Side-chain replacements in an antibody Fv against a Corynebacterium DUF4258 protein

The target was a DUF4258 domain-containing protein from Corynebacterium, or possibly one domain of it: MTSELVLTAHARRRMRQRGISQNEILQVLRDPETRFPGKSPGTTQYRKKLGNVICVVAVDDEYPWKIVTVFSVEEGF

The starting binder was an antibody Fv: VH: EVQLQESGPGLVKPSQSLSLTCTVTGYTITRSAEWNWLRQLPGNKLEWMGYIYSSGLTSYNPSLKRRISITRDTSKNQFFLQLNSVTTEDTATYYCARSEVKYGYGMDYWGQGTSVTVSS VL: DIQMTQTTSSLSASLGDRVTISCRASQDIIKFLNWYQQKPDGTVKLLIYYASKLQSGVPSRFSGSGSGTDYSLTISNLDQDDIATYFCQQTFYYPATFGGGTKLEIK

Structure prediction before any mutation:
């Protein structure tokens, strides 16, 4: 368990659905390849290729990071 | 008003470490923002070096990743640059700057810049 | 790293003129393009963010445009205070990267 992330039940469900680990989320957030504003105001999407491209949406202005959702895509930053 | 001010030695010997301080007034560095270090190398070459998030997490330019460390002291509202194993190629004007997502991650406040020469 | 190219390194114009400074990215940066003004004393100011949005306190004679890989800064009604070097910056890809600058002189 990491003290750097706040994972809601929704975020944990998306992690299970997509096969994305907490360690992968941290790798994306600590060393992203791209970032851009998320769909919801006050959020940012970060992406990094870790096999597939892992995509993490986090709430701005919060630490530990509150994860809104996660997903993966085969390509595209 | 948000103000940033760089401070530190202007002369560093090769192979040693460069250490700079950015003092922030008018804004608490733990509020939402990225706290950046940049440098301007000879020939107008601006380079983003890295930042520390308001959360305390860091992101670094891959070209510097093995030599750079950015830290902070929230009680003094300061953040710091350490660049190890410097060479004359690290001679530059160094800037600290704030960036926020709402400005497209543009750097909306800059320090005045501080000149650092790496020389024997 | 994404290369940002400002092909014009210096530019000379008269008071009252309109000038356009170009910036090209090596890949699509999805309008994550900012413009900065660096005065001769080294002070830096954000002018334009997200390709076309004017920063608070910046005169409306500054404007930005572009998309994809091609972006430009337009300065209308040139004033003596506009003597500076202008830099573009992309913030979509890490590391954030800057153009080489365009020095504007008023003749």
């Amino acid at each position: 368990m990491t003290s750097e992330l706040v994972l809601t039940a929704h975020a944990r469900r998306r992690m299970r659905q997509r096969g994305i680990s907490q360690n992968e989320i941290l790798q994306v957030l600590r060393d992203p390849e791209t970032r851009f504003p998320g769909k919801s105001p006050g959020t940012t999407q970060y992406r990094k290729k870790l096999g597939n491209v892992i995509c993490v949406v986090a709430v701005d202005d919060e630490y530990p990071w509150k994860i809104v959702t996660v997903f993966s895509v085969e390509e595209g930053f | 008003e948000v103000q940033l001010q760089e401070s530190g030695p202007g002369l560093v010997k090769p192979s040693q470490s460069l250490s700079l301080t950015c003092t922030v007034t008018g804004y608490t560095i733990t509020r939402s923002a990225e706290w950046n270090w940049l440098r301007q190398l000879p020939g107008n070459k601006l380079e983003w070096m890295g930042y520390i998030y308001s959360s305390g997490l860091t992101s670094y330019n891959p070209s510097l990743k093995r030599r750079i460390s950015i830290t902070r002291d929230t009680s003094k509202n300061q953040f710091f640059l350490q660049l190890n194993s410097v060479t004359t190629e690290d001679t530059a004007t160094y800037y600290c700057a704030r960036s926020e997502v709402k400005y497209g991650y543009g750097m909306d406040y800059w320090g005045q810049g501080t000149s650092v020469t790496v020389s024997s | 790293d994404i290369q940002m190219t400002q092909t014009t390194s210096s530019l000379s114009a008269s008071l009252g003129d309109r000038v356009t400074i170009s910036c090209r990215a090596s890949q699509d940066i999805i309008k994550f393009l900012n413009w900065y003004q660096q005065k001769p004393d080294g002070t830096v100011k954000l002018l334009i963010y997200y390709a076309s949005k004017l920063q608070s306190g910046v005169p409306s004679r500054f404007s930005g445009s572009g998309s994809g890989t091609d972006y430009s800064l337009t300065i209308s009604n040139l004033d003596q205070d506009d003597i500076a070097t202008y830099f573009c910056q992309q913030t979509f890809y890490y590391p954030a990267t800057f153009g080489g600058g365009t020095k504007l002189e008023i003749k």

The site centred on a target strand running from E33 to P37, together with nearby T44, the loop from D60 to W65, and the terminal F77. At the start, aromatic residues from CDR-L1, CDR-L3 and CDR-H3 lay along the strand, VH E34 formed a salt bridge with target R35, and CDR-H1 and CDR-H2 reached the loop. Binder positions carry a VH or VL label and are numbered sequentially along each chain, not by an antibody scheme.

None of these binders was made or assayed, and all structures and binding effects are computed predictions. Each candidate was built from the best design so far, the incumbent, and compared with it.

1. VL Y94F removed the hydroxyl from a CDR-L3 tyrosine that lay along target P32 to R35, with a hydrogen bond to R35 and a backbone pairing with E33. Predicted binding was stronger, and the candidate became the incumbent. The phenylalanine kept the backbone pairing and the contacts with P32, T34 and R35, but lost the hydrogen bond to R35 and the packing against E33. The ring was probably the useful part, since a hydroxyl at an interface does not always repay the cost of shedding water.

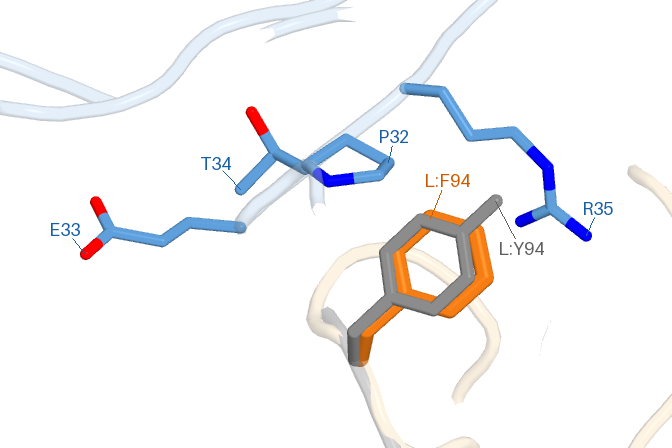
VL Y94F beside target P32 to R35, with the old side chain in gray, the new one in orange and target residues in blue. The close-ups each come from a single predicted structure, whose polar contacts are dashed; the discussion ignores those that don't recur across predictions.

2. VH S55D put an acid in place of a CDR-H2 serine that rested against target D61. The modelled interaction got far weaker, so the incumbent stayed. The candidate could not be placed reliably on the target, but repulsion from D61 and neighbouring E62 is a plausible cause.

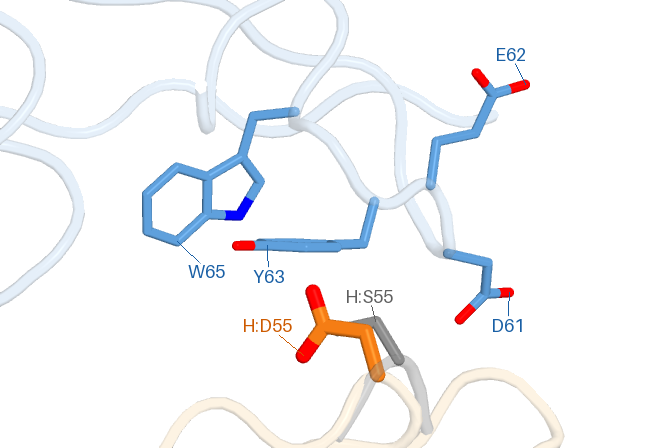
VH S55D with target D61, E62, Y63 and W65.

3. VL Y50R and VL F94R introduced two arginines. The CDR-L2 tyrosine had only grazed target P37, whereas the phenylalanine had covered P32, T34 and R35 and paired with the backbone of E33. Predicted binding was greatly reduced, and neither replacement was kept. No dependable bound structure emerged. Exchanging a ring for a positive charge beside R35 may have hurt, although the two effects could not be separated.

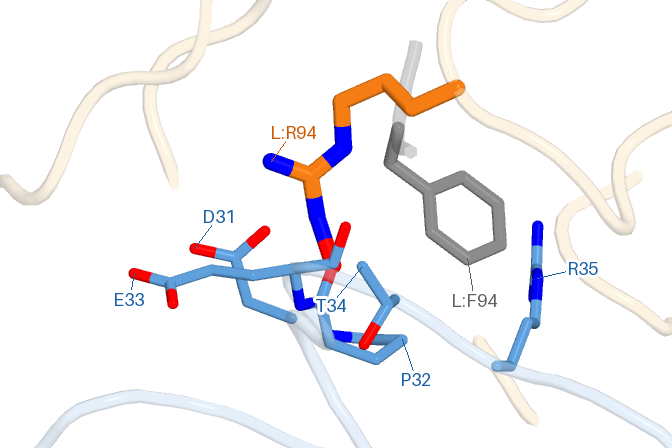
VL F94R with target D31 to R35.

4. VH Y105N and VL Y50G removed two rings, the first set against target R35, F36 and P37, the second at the edge of P37. This candidate was discarded because predicted binding was much weaker. Its position on the target was uncertain. Loss of the more engaged ring, in CDR-H3, is the likelier explanation, but the glycine could also have loosened CDR-L2.

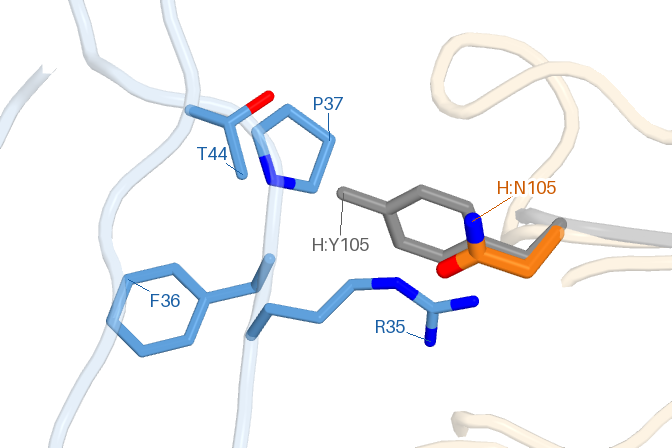
VH Y105N laid onto the earlier design's pose, with target R35, F36, P37 and T44.

5. VL F92L exchanged a CDR-L3 ring touching target T34, F36 and F77 for a smaller, branched side chain. The modelled interaction got stronger, and the replacement was carried forward. Leucine met the same three residues, so the contacts alone did not explain the gain. It may simply have fitted more comfortably against the two target phenylalanines.

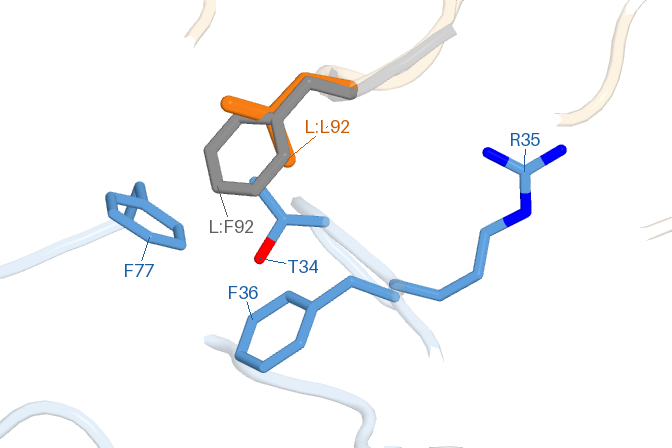
VL F92L with target T34, R35, F36 and F77.

6. VL Y93E placed a glutamate where a CDR-L3 tyrosine had leaned on target T34 and F77. Predicted binding was sharply reduced, leaving the incumbent in place. The glutamate only brushed E33, and contacts disappeared between VH Y105 and target F36, VL I30 and target F77, and VL F32 and target P37. VH Y53 gained hydrogen bonds to target T44 and D60, which evidently did not compensate. The lost ring may have helped seat the whole hydrophobic cluster.

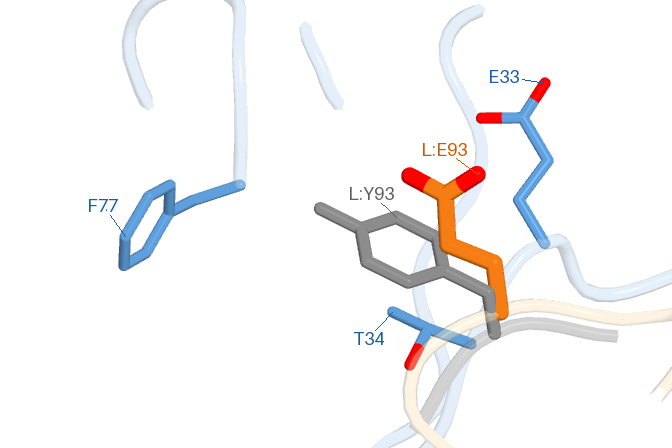
VL Y93E with target E33, T34 and F77.

7. VH S59K lengthened a CDR-H2 residue that had no consistent contact with the target. Predicted binding was essentially unchanged, and the serine was retained. The lysine formed a salt bridge with target D31 and touched P32, while VL F94 lost contact with target T34. The gain and loss may have cancelled, and salt bridges open to water often contribute little.

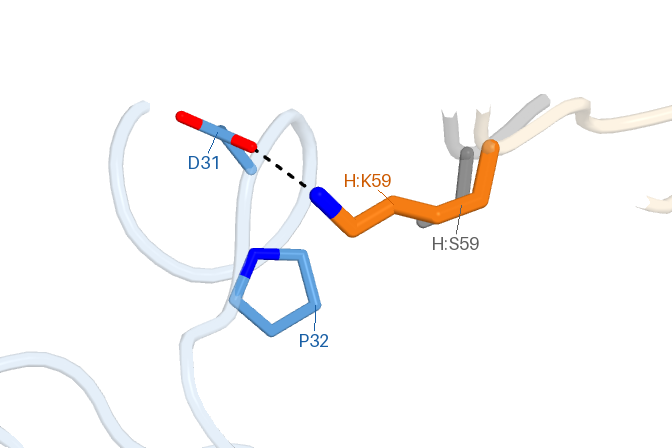
VH S59K with target D31 and P32.

8. VH Y51H, VH S55P, VH L57V and VL L92E came together. In CDR-H2, the tyrosine had lightly touched target R35, the serine had skirted D61 to Y63, and the leucine had rested on W65. VL L92 had contacted target T34, F36 and F77. The modelled interaction became much weaker, and all four were dropped. No reliable complex was obtained. A charge against the two phenylalanines is one suspect, and a proline distorting CDR-H2 is another.

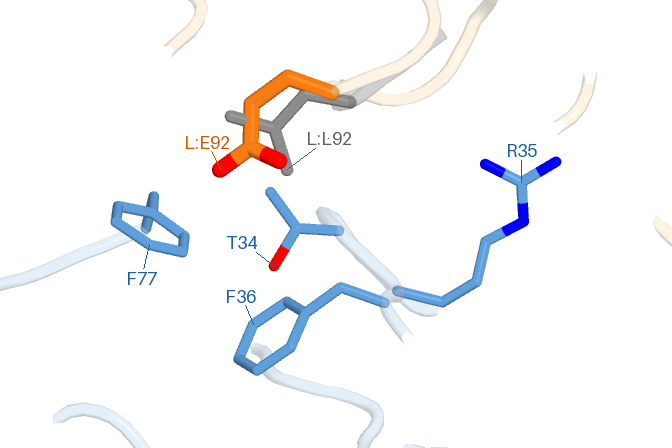
VL L92E laid onto the earlier design's pose, with target T34, R35, F36 and F77.

9. VH S32A, VH S54G, VH Y105F and VL L92G trimmed four side chains. Both serines had hydrogen-bonded to target D61, the tyrosine had lain against R35 and F36, and the leucine against T34, F36 and F77. Predicted binding was far weaker, and the incumbent stood. The model gave no trustworthy arrangement to inspect. Removing polar partners for D61 along with a hydrophobic side chain probably stripped away too much, though no single replacement could be blamed.

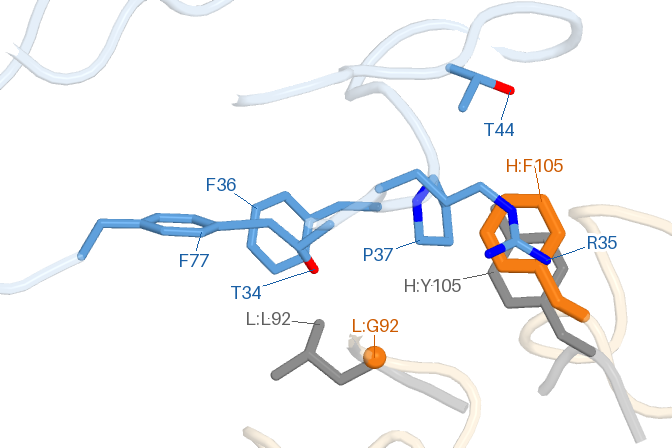
VH Y105F and VL L92G with target T34 to P37, T44 and F77.

10. VH S54A, on its own, altered the CDR-H2 serine that hydrogen-bonded to target D61. It left predicted binding about the same and was not adopted. The alanine made no lasting contact, and the backbone bond to D61 shifted from VH S32 to VH A33. VH S55 also settled against target Y63, and VH Y105 bonded to target T44. These adjustments seemed to make up for the missing hydroxyl.

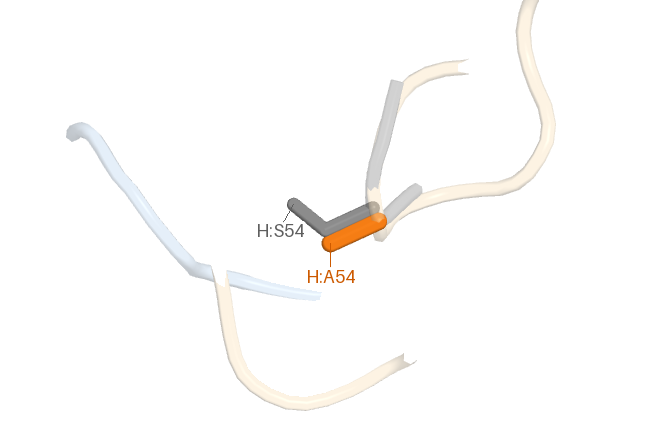
VH S54A with the old binder laid onto the new pose and no target residue near enough to draw.

11. VH T30L, VH V101P, VH Y105F and VL L92S were combined. The threonine had been in marginal contact with target D61, the valine had touched P37, the tyrosine R35 and F36, and the leucine T34, F36 and F77. Predicted binding was reduced, so the candidate was set aside. VH L30 found no steady partner, VH P101 met target D60 instead of P37, and VH F105 contacted target R35, F36 and T44. VL S92 made only a backbone pairing with target R35. The packing lost at VL 92 and VH 101 could account for the decline, but neither change was isolated.

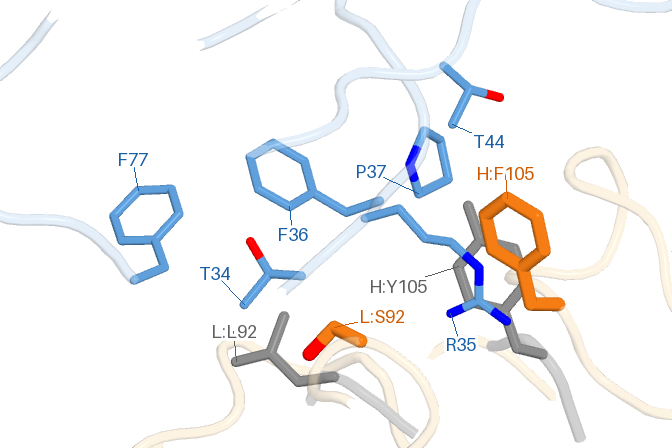
VH Y105F and VL L92S with target T34 to P37, T44 and F77.

12. VL Y93H substituted a smaller, more polar ring for the tyrosine against target T34 and F77. The modelled interaction got weaker, and the tyrosine stayed. Histidine still reached T34 but no longer F77. Together with the larger loss for glutamate, which held neither contact, this suggested a need for a ring broad enough to span both.

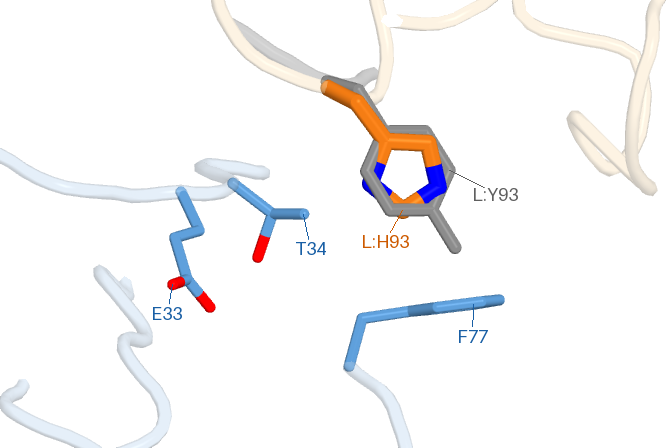
VL Y93H with target E33, T34 and F77.

13. VH L57K and VL T91A changed a CDR-H2 leucine resting on target W65 and a CDR-L3 threonine whose backbone bonded to target R35. Predicted binding was improved, and both entered the incumbent. The lysine kept W65, added Y63 and formed a salt bridge with target E4. The alanine preserved the backbone bond, and VH Y105 gained contact with target P37. Lysine can lay its hydrocarbon stem across aromatic rings while its tip reaches an acid, which may explain the gain, although the alanine could have contributed too.

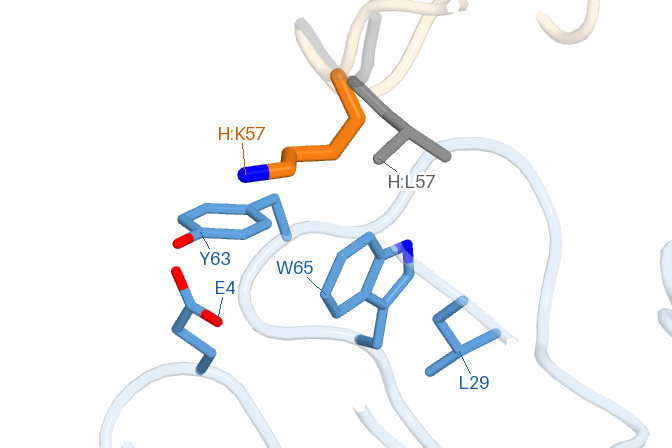
VH L57K with target E4, L29, Y63 and W65.

14. VH Y53H replaced a CDR-H2 tyrosine that hydrogen-bonded to target D60. With predicted binding roughly unchanged, the incumbent remained. The histidine lost that bond and made only glancing contact with target Y46 and D61, suggesting that the bond had been worth little.

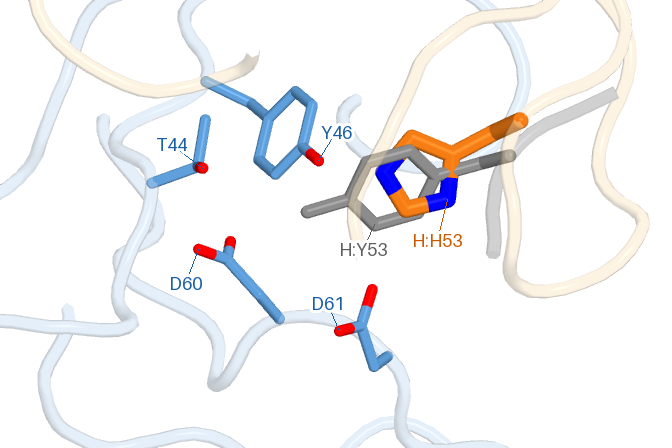
VH Y53H with target T44, Y46, D60 and D61.

15. VL F94D put a short acid in place of the residue that covered target P32, T34 and R35 and paired with the backbone of E33. Predicted binding was much weaker, and the replacement was rejected. No convincing bound arrangement was found. Although R35 offered an opposite charge, aspartate lacked the ring's surface and would have sat near acidic E33. Given the earlier arginine-containing candidate, the position appeared to favor nonpolar surface over either charge.

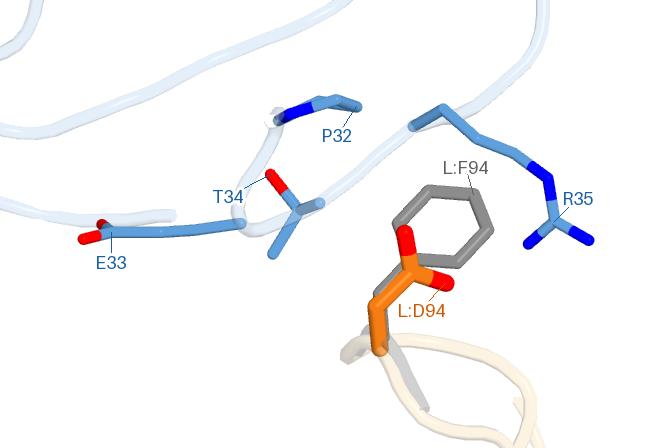
VL F94D laid onto the earlier design's pose, with target P32 to R35.

16. VH Y53F, VH Y105F, VL I30Q and VL A96L spanned four loops. The first tyrosine had bonded to target D60, the second had covered R35 to P37, the isoleucine had touched F77, and the alanine had no regular partner. The modelled interaction got stronger, making this candidate the incumbent. VH F53 lay against target D60, and VH F105 kept the tyrosine's contacts. VL Q30 hydrogen-bonded to the backbone of target F77, while VL L96 just reached target R35. Shedding dispensable hydroxyls, adding a hydrogen bond or filling space might each have helped, and the credit could not be divided.

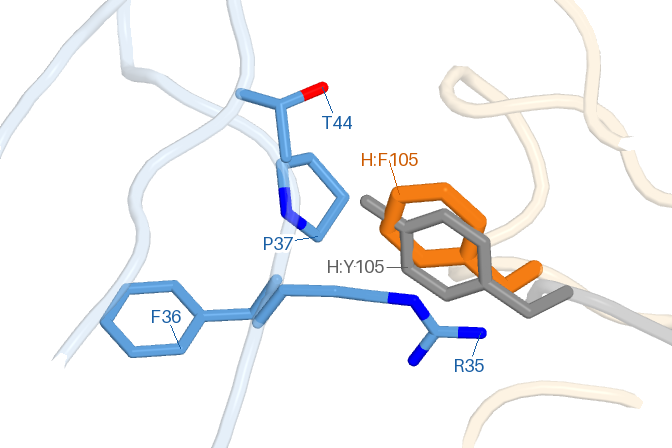
VH Y105F with target R35, F36, P37 and T44.

17. VL L92I moved the branch point of a leucine that contacted target T34, F36 and F77 and paired with the backbone of R35. Predicted binding held about level, and leucine was kept. Isoleucine retained T34 and F36 but lost F77 and the backbone pairing. A medium-sized hydrophobic group against T34 and F36 may therefore have been the main requirement.

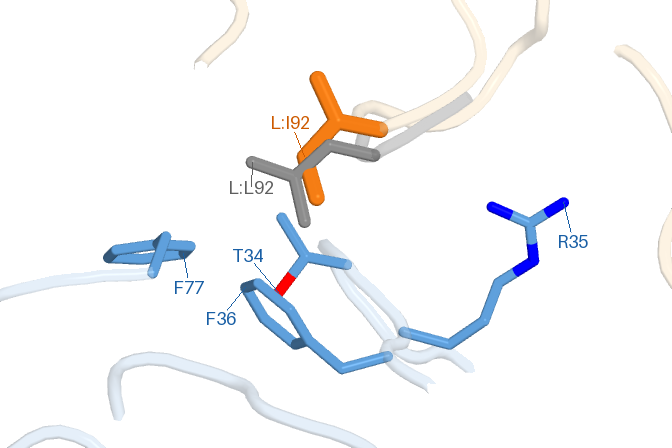
VL L92I with target T34, R35, F36 and F77.

18. VH S32W enlarged a CDR-H1 serine that touched and hydrogen-bonded to target D60 and bonded through its backbone to D61. Predicted binding was weaker, so the serine remained. Tryptophan contacted both aspartates and kept the backbone bond, but lost the bond to D60. Nearby, VH F53 parted from target D60, VH S54 from target D61, and VH K57 from target W65. The bulky ring probably pushed CDR-H2 away from the target loop.

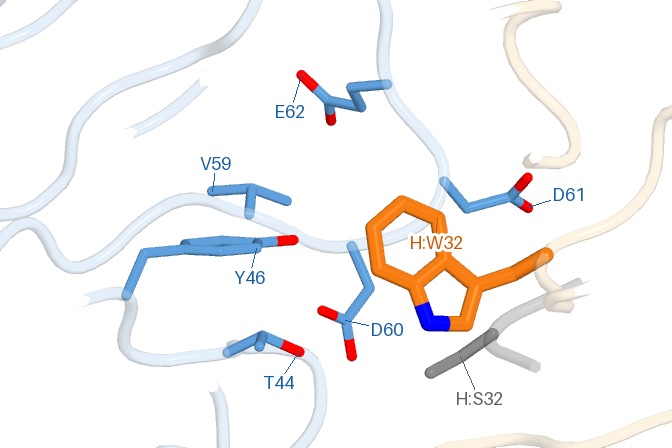
VH S32W with target T44, Y46 and V59 to E62.

The best design was candidate 16, whose predicted binding was far stronger than that of the start, although its interface was modelled with only moderate confidence. It carried Y53F, L57K and Y105F in VH, and I30Q, T91A, F92L, Y94F and A96L in VL.

Its sequence was: VH: EVQLQESGPGLVKPSQSLSLTCTVTGYTITRSAEWNWLRQLPGNKLEWMGYIFSSGKTSYNPSLKRRISITRDTSKNQFFLQLNSVTTEDTATYYCARSEVKYGFGMDYWGQGTSVTVSS VL: DIQMTQTTSSLSASLGDRVTISCRASQDIQKFLNWYQQKPDGTVKLLIYYASKLQSGVPSRFSGSGSGTDYSLTISNLDQDDIATYFCQQALYFPLTFGGGTKLEIK

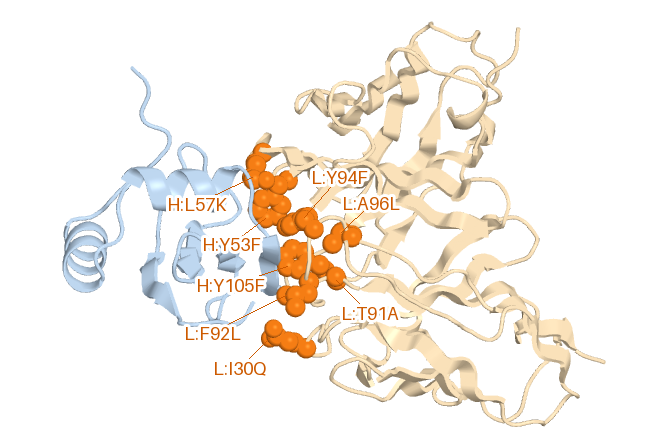
The final complex, with the target in pale blue, the binder in pale orange and side chains that differ from the start as orange spheres.

Above all, the predictions favored hydrophobic cover over target P32 to P37 and F77. That meant phenylalanine at VL 94, tyrosine at VL 93, leucine or isoleucine at VL 92, and an aromatic ring at VH 105, supported by VL F32 and VH V101. Backbone hydrogen bonds from CDR-L3 to target E33 and R35 accompanied this cover, as did the salt bridge to R35 from VH E34, a residue that was never varied.

At the target's acidic loop, the predictions favored a small polar residue at VH 32 and tolerated some change at VH 53 and VH 54. Lysine at VH 57 and glutamine at VL 30 were favored only as parts of combinations, and in the final model the lysine lay against target R30 and W65 without its earlier bridge to E4. The replacements to avoid, by predicted binding, were acids at VL 93, VL 94 or VH 55, histidine at VL 93, and great bulk at VH 32. Less certainly, the combined candidates also argued against arginine at VL 94, loss of the ring at VH 105, and tiny or charged residues at VL 92.